# Antibody substitutions against a Mucilaginibacter response regulator

The target is a response regulator transcription factor from Mucilaginibacter.

Target sequence: MGKHIVLIEDEADILDSTTLLLEHAGFRVSGFKAFTTLEEIVALQPDCFLLDENLPGISGHIMCILFKSKPPTKDIPVVLISANPAIKQMAAIGEADAYVGKPFEIRELIDVLTRVMV

Starting antibody Fv, numbered sequentially along each chain: VH: QVQLQQSGPRLVRPSQTLSLTCAISGDSSSTDYAFWSWIRQSPSRGLEWLGRTILQLPGADDYAVSVKSRITVNPDTSRNQFTLQLNSVTPEDTALYYCARILFIDEELIQYFAYWGQGTLVTVSS VL: QSALTQPASVSGSPGQSITISCTGTSSDIGRYDFVSWYQQHPDKAPKVLLYEVSKRPSGVSSRFSGSKSGNTASLTISGLQAEDQADYHCSSKASGGQQVFGGGTKLTVL

Modelled complex:
């Protein structure tokens, strides 16, 4: 059974294309355009969070802080995605497990996801 | 700019709870998540970070390991303030207490304490 | 005990350069580029001099500069002046959502 990725990305084209490419690579993907509730996220039993930094209502690195502070999610890897050149600093603030700059090659993303879920 | 005004008692008895309030006024970044912290200073330990809250996300608090079992930092968004509660105090908790904010600009993440309250000297004594 | 180690005091004469060290671990200074330096005059709250190791906020003199190597960060004050006499504190982000401070350094201008 493939690893389950929760992907949160508000740009529909990126959400759809990333979902399809990760599913082709053997992952299960649950995609969202915005943060939902922690209870709904936990119910999905994710193996990894893949978060865009620029989300409506909350930034990805702040959401990472939330996940790392709560027992059901604190041990689940988080990967941030951003076009912002400060992505390394954002990932450090949130204590994300990895980050990927936009634009990215799908192989780069797959390699990162595989590494953090070991 | 942001202004921080502290209030609370200056004398607390051992074993009781120290409670301080930090009121926030001025130009606030109401839509961005900001880190609101408590820091104390004593001659023996210098500056010591105690913990922080994120005003719009109260479940994401972090506390210094040394006080984690005794501390709560509570946001109050309706009154634009946050509080420190430190339980079971001893004379070693005597210090000058500051509230402080990390400077936060929408597209820049700056990680230093830019805004400080005026300081409250709290004495823990019988 | 402070989490970061600073010398208790340093001294220098007007016009000289001095350096204050701040030593941490691979879980703070060695891991992150979030080192800040604060100047504190008597009865005042600390005021930031540097952030992100070497960056200066607007209004801070270029006489203040910073660097790090491994687990040790350094603040250098060039062209020492009488008003530089103060306490100096370093801080860093640390793993696990922590912030840590040094014990402080008293700078005396002779």
């Amino acid at each position: 059974m493939g690893k389950h990725i929760v992907l949160i990305e508000d740009e529909a084209d990126i959400l759809d294309s990333t979902t399809l490419l990760l599913e082709h690579a053997g992952f299960r993907v649950s995609g969202f355009k915005a943060f939902t509730t922690l209870e709904e996220i936990v119910a999905l039993q994710p193996d990894c969070f893949l978060l865009d930094e620029n989300l409506p209502g909350i930034s990805g690195h702040i959401m990472c802080i939330l996940f790392k502070s709560k027992p059901p999610t604190k041990d689940i890897p988080v990967v941030l995605i951003s076009a912002n050149p400060a992505i390394k600093q954002m990932a450090a603030i949130g204590e994300a497990d990895a980050y990927v700059g936009k634009p990215f090659e799908i192989r780069e993303l797959i390699d990162v996801l595989t590494r953090v879920m070991v | 700019q942001v202004q921080l005004q502290q209030s609370g008692p200056r004398l607390v008895r051992p074993s009781q709870t120290l409670s301080l309030t930090c009121a926030i006024s001025g130009d606030s970044s109401s839509t961005d998540y900001a880190f609101w912290s408590w820091i104390r200073q004593s001659p023996s330990r210098g500056l010591e970070w105690l913990g922080r809250t994120i005003l719009q996300l109260p479940g994401a608090d972090d506390y210094a390991v040394s006080v984690k079992s005794r501390i709560t930092v509570n946001p109050d968004t309706s009154r634009n303030q946050f509080t420190l509660q430190l339980n079971s105090v001893t004379p070693e908790d005597t210090a000058l207490y500051y509230c402080a904010r990390i400077l936060f600009i929408d597209e820049e993440l700056i990680q230093y304490f830019a805004y400080w309250g005026q300081g409250t000297l709290v004495t823990v004594s019988s | 005990q402070s989490a970061l180690t600073q010398p208790a005091s340093v001294s220098g004469s007007p016009g000289q350069s001095i350096t204050i060290s701040c030593t941490g671990t691979s879980s703070d200074i060695g891991r992150y580029d979030f080192v800040s330096w604060y100047q504190q005059h008597p009865d005042k709250a600390p005021k930031v001099l540097l952030y992100e190791v070497s960056k200066r906020p607007s209004g801070v003199s270029s006489r203040f500069s910073g660097s790090k190597s491994g687990n040790t960060a350094s603040l250098t004050i060039s062209g020492l002046q009488a008003e530089d006499q103060a306490d100096y504190h370093c801080s860093s982000k640390a793993s696990g959502g922590q912030q840590v401070f040094g014990g402080g350094t008293k700078l005396t201008v002779l």

All structures and binding outcomes here are computed predictions rather than measurements.

## Round 1

Problem: Heavy-chain L57 rests against target I58 and I62, while heavy-chain A60 grazes target I65, L66 and S69. How does L57D with A60V compare with the starting design, our reference?

Solution: Predicted binding is far weaker, and the complex cannot be modelled reliably. Placing a charge against two isoleucines is a likely cost, though A60V may contribute.

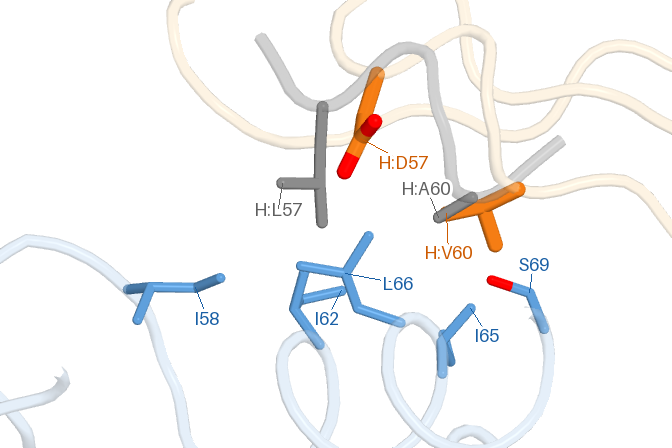
Heavy-chain L57D and A60V, with old side chains gray, new ones orange, and target I58, I62, I65, L66 and S69 blue. These views use one predicted model apiece and draw its polar contacts as dashes; a bond that most other predictions lack is treated as absent in the text.

## Round 2

Problem: Heavy-chain L109 contacts target H61, M90 and I93, and light-chain D33 brushes target K88. What follows from L109V with D33Y?

Solution: The variant is predicted to bind far more weakly, and its placement is uncertain. Valine may lose leucine's reach, or tyrosine may crowd the interface edge.

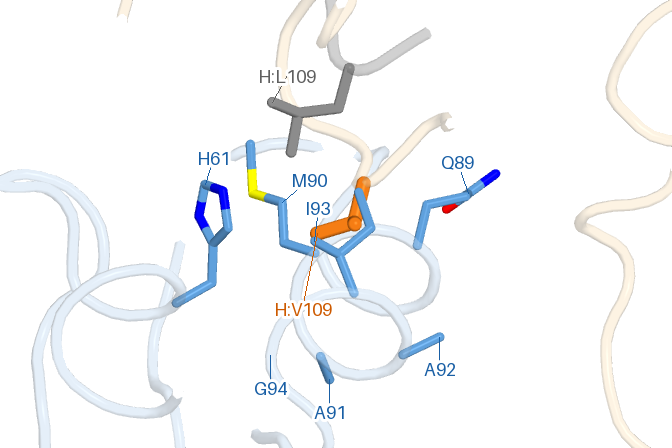
Heavy-chain L109V, overlaid on the reference pose near target H61, M90 and I93.

## Round 3

Problem: Heavy-chain G59 lightly touches target S69 and K70. What if G59Y accompanies heavy-chain L109F, at the position facing target H61, M90 and I93?

Solution: Predicted binding is much weaker. No dependable structure shows why, but either aromatic ring could be too bulky.

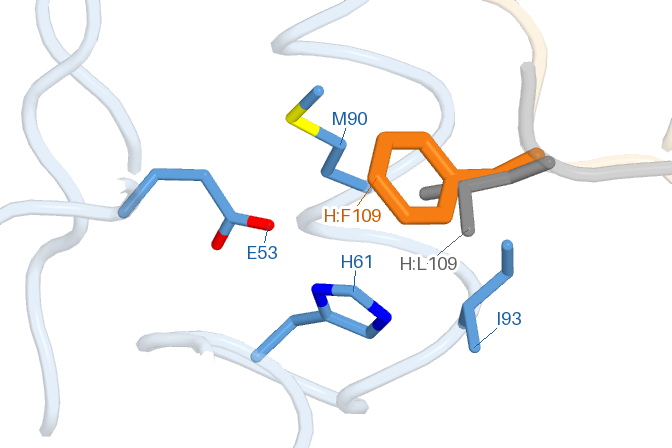
Heavy-chain L109F with target E53, H61, M90 and I93.

## Round 4

Problem: Heavy-chain G59 skims target S69 and K70, and heavy-chain E107 just reaches target N84. What do G59N and E107R do?

Solution: The pair makes predicted binding far weaker and leaves the new contacts unknown. CDR-H2 may need glycine's flexibility, or the charge reversal in CDR-H3 may be unfavorable.

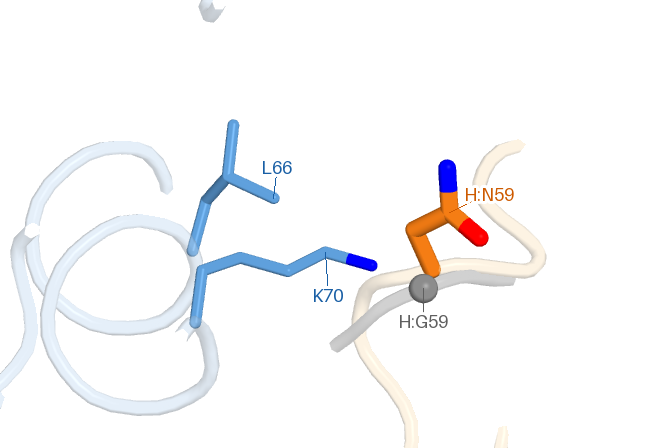
Heavy-chain G59N, overlaid on the reference pose near target L66 and K70.

## Round 5

Problem: How does heavy-chain L109P fare alone, replacing the leucine against target H61, M90 and I93?

Solution: It is predicted to bind more tightly and becomes the reference. Proline keeps target M90 and I93, and trades H61 for A86 and Q89. Its compact ring may suit this largely nonpolar patch while steadying CDR-H3.

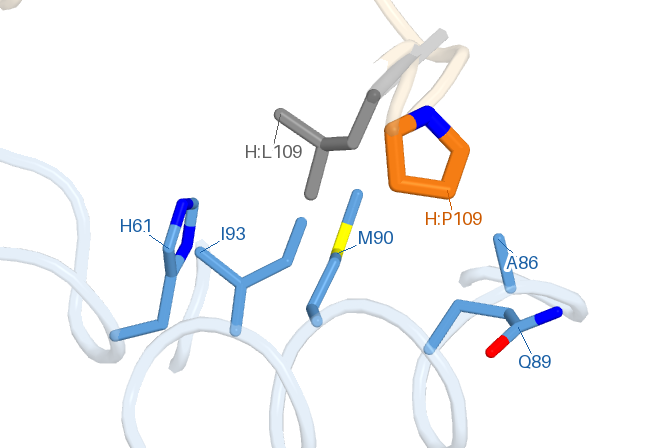
Heavy-chain L109P with target H61, A86, Q89, M90 and I93.

## Round 6

Problem: Heavy-chain Q111 lies against target I93, and light-chain K93 forms a salt bridge with target E95. What happens with Q111P and K93F?

Solution: Predicted binding is far weaker, with no trustworthy arrangement of the complex. Phenylalanine cannot form the salt bridge, which may explain the loss, and another proline could distort CDR-H3.

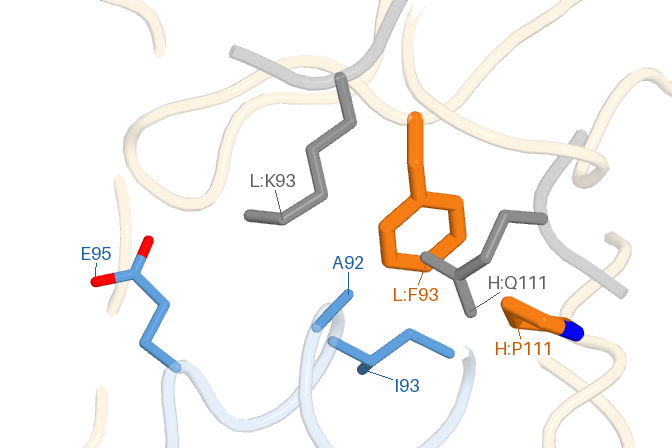
Light-chain K93F and heavy-chain Q111P with target A92, I93 and E95.

## Round 7

Problem: Heavy-chain Y33 hydrogen-bonds to the backbone of target G57 and contacts I58 and I62. Light-chain F34 meets target Q89 and I93. How do Y33L and F34Y compare?

Solution: This variant is predicted to bind much more weakly, and its geometry is unresolved. Leucine lacks the hydrogen-bonding hydroxyl, while F34Y may bury one without a partner; either could be responsible.

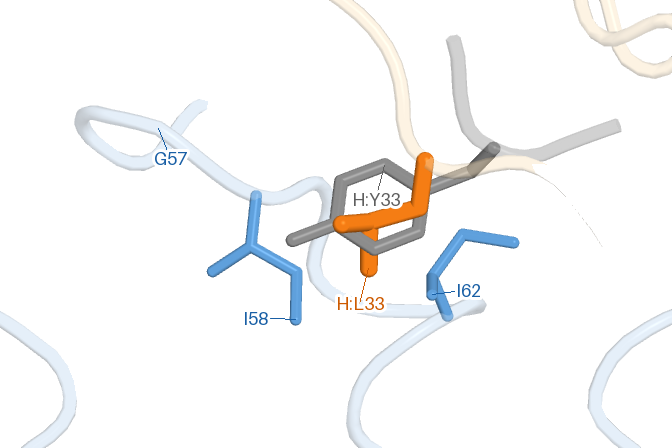
Heavy-chain Y33L with target G57, I58 and I62.

## Round 8

Problem: Heavy-chain F35 sits against target I65 and I93, and heavy-chain A60 grazes target I65 and S69. What comes of F35G with A60S?

Solution: Much weaker binding is predicted, without a reliable structure. Removing the ring probably leaves a hydrophobic gap, although serine's share cannot be separated.

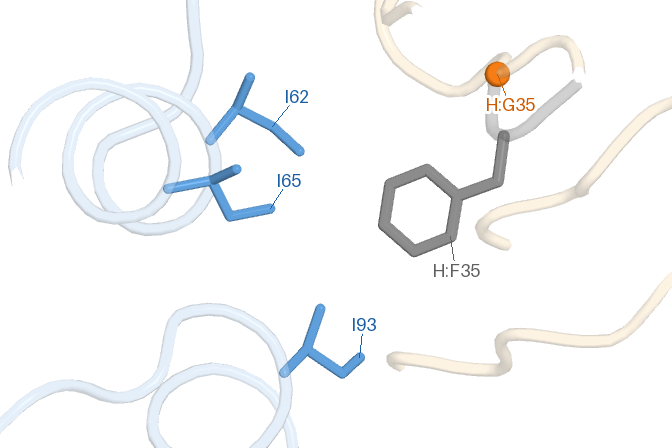
Heavy-chain F35G with target I62, I65 and I93.

## Round 9

Problem: Heavy-chain F104 has no consistent target contact, while heavy-chain Q111 meets target I93. What do F104I and Q111F bring?

Solution: Predicted binding is stronger, and both substitutions enter the reference. F111 keeps the contact with target I93, which light-chain K93 now also reaches; I104 has no steady partner. Phenylalanine plausibly suits isoleucine better than polar glutamine does, but neither substitution is tested alone.

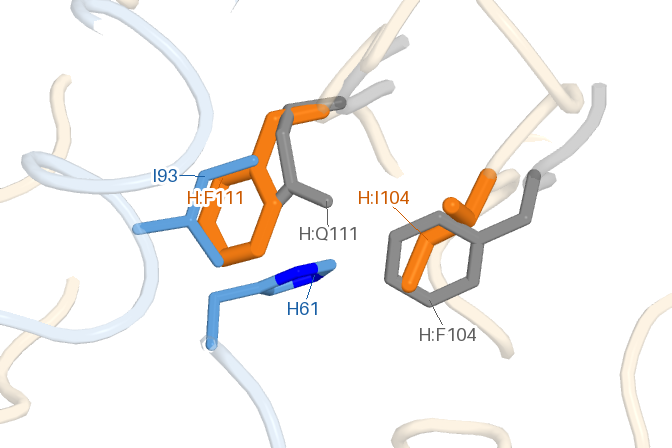
Heavy-chain Q111F and F104I with target H61 and I93.

## Round 10

Problem: Light-chain K93 contacts target I93 and pairs with target E95, which also hydrogen-bonds to the backbone of light-chain G96. What about K93W with G96R?

Solution: The design is predicted to bind far more weakly and cannot be placed with confidence. The new arginine apparently does not compensate for lysine, and either large side chain could disrupt the fit around target E95.

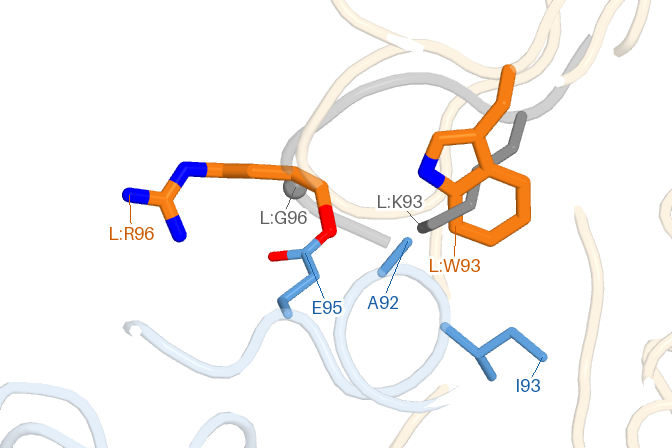
Light-chain K93W and G96R with target A92, I93 and E95.

## Round 11

Problem: Light-chain Y32 covers target A92, and light-chain F34 contacts target Q89 and I93. How does Y32K with F34Y fare?

Solution: Predicted binding is far weaker, with the contacts uncertain. Lysine may cover alanine less well than a ring does. F34Y now appears in two weaker variants, though never alone.

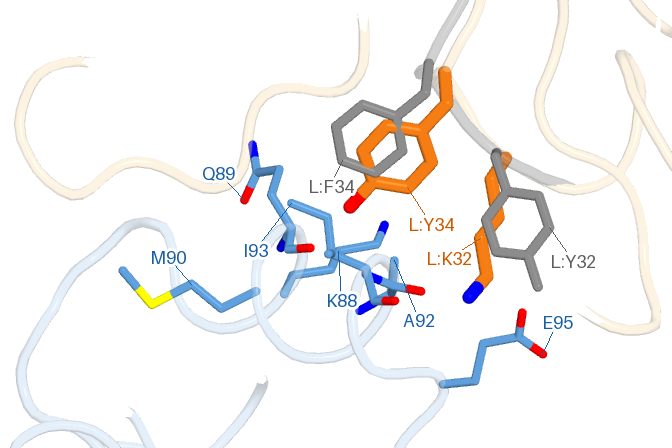
Light-chain Y32K and F34Y, overlaid on the reference pose near target Q89, A92 and I93.

## Round 12

Problem: Heavy-chain A60 brushes target S69, while light-chain Y32 rests on target A92. What if A60L accompanies Y32K?

Solution: Far weaker binding is predicted, and no clear arrangement emerges. Losing the tyrosine ring is again a candidate cause, as is crowding by leucine.

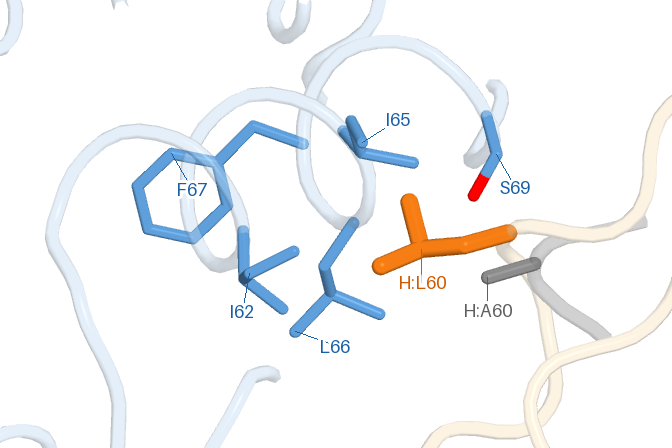
Heavy-chain A60L, overlaid on the reference pose near target I65, L66 and S69.

## Round 13

Problem: Heavy-chain E107 makes marginal contact with target N84, and light-chain Y32 covers target A92. What results from E107Q with Y32R?

Solution: The variant is predicted to bind far more weakly. Yet R32 forms a salt bridge with target E95, light-chain F34 gains target A92, and Q107 skims target E53, N54, S59, N84 and M90. These contacts do not explain the loss, though every variant replacing Y32 fares poorly.

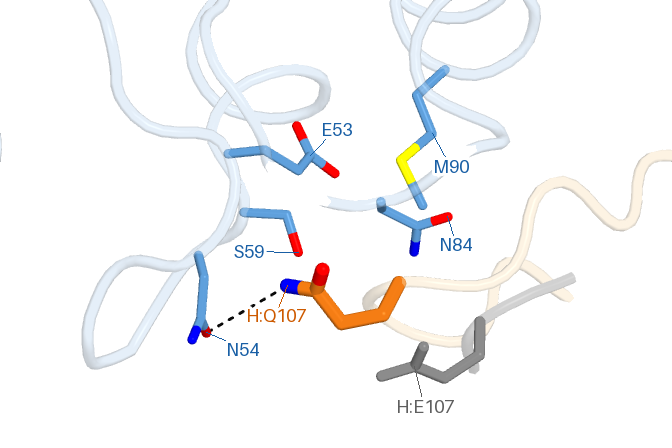
Heavy-chain E107Q with target E53, N54, S59, N84 and M90.

## Round 14

Problem: Neither heavy-chain I104 nor I105 touches the target consistently. What effect do I104L and I105Q have?

Solution: The design is predicted to bind more tightly and becomes the reference. L104 reaches target I62, heavy-chain A60 gains target L66, and light-chain F34 gains target A92. Q105 has no steady target contact. Leucine's shape may fit better, while glutamine may suit an exposed position.

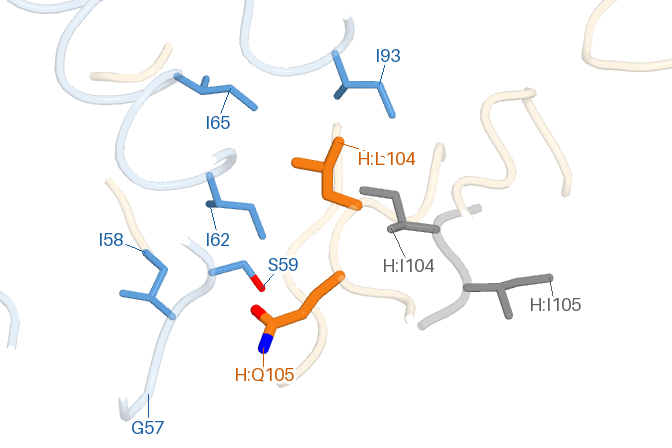
Heavy-chain I104L and I105Q near target I58, I62 and I65, with the earlier binder overlaid on the new pose.

## Round 15

Problem: Heavy-chain L104 lies against target I62. What does L104Q do alone?

Solution: Predicted binding is weaker, so the reference stands. Glutamine only grazes target I62, and heavy-chain A60 loses target L66, although heavy-chain F35 gains target I62. A polar amide probably matches this hydrophobic surface less well than leucine.

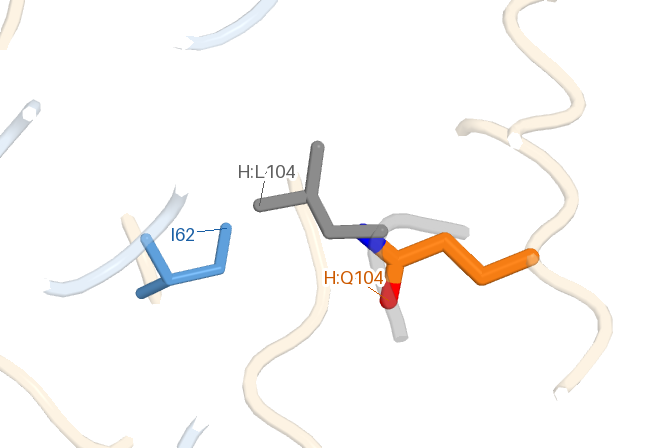
Heavy-chain L104Q beside target I62, with the earlier binder overlaid on the new pose.

## What this target wants from a binder

The best design comes from round 14 and carries heavy-chain F104L, I105Q, L109P and Q111F. It is predicted to bind far more tightly than the start.

Final sequence: VH: QVQLQQSGPRLVRPSQTLSLTCAISGDSSSTDYAFWSWIRQSPSRGLEWLGRTILQLPGADDYAVSVKSRITVNPDTSRNQFTLQLNSVTPEDTALYYCARILLQDEEPIFYFAYWGQGTLVTVSS VL: QSALTQPASVSGSPGQSITISCTGTSSDIGRYDFVSWYQQHPDKAPKVLLYEVSKRPSGVSSRFSGSKSGNTASLTISGLQAEDQADYHCSSKASGGQQVFGGGTKLTVL

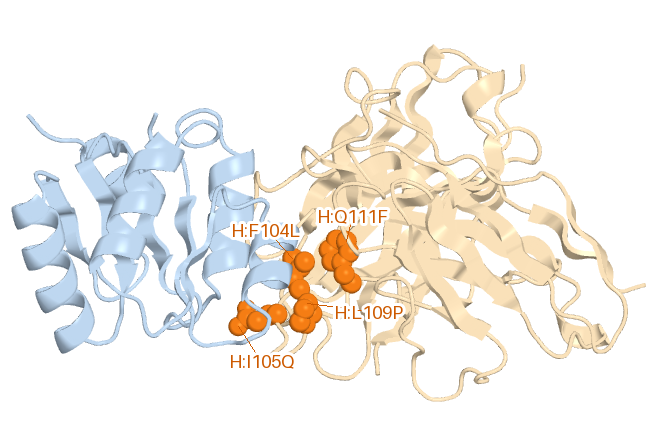
The final complex, with the target pale blue, the binder pale orange and side chains that differ from the start as orange spheres.

The predictions favor nonpolar and aromatic cover for target I58, I62, I65 and L66, supplied by heavy-chain Y33, F35, L57, A60 and L104. Across target A86, Q89, A92 and I93, they favor compact heavy-chain P109 alongside the rings of heavy-chain F111 and light-chain Y32 and F34.

Polar contacts complete the modelled interface. Target E95 takes a salt bridge from light-chain K93 and backbone hydrogen bonds from light-chain G96 and G97, suggesting a preference for a positive charge beside small residues. Heavy-chain P58 and E107 make backbone hydrogen bonds with target K70 and N84, respectively.

The predictions argue against charged or polar replacements for heavy-chain L57 and L104, removing contacting aromatic rings, enlarging heavy-chain G59 or A60, and giving up light-chain K93. Only proline at heavy-chain 109 and leucine at 104 are supported by single substitutions; the other preferences are inferred from paired changes and modelled contacts.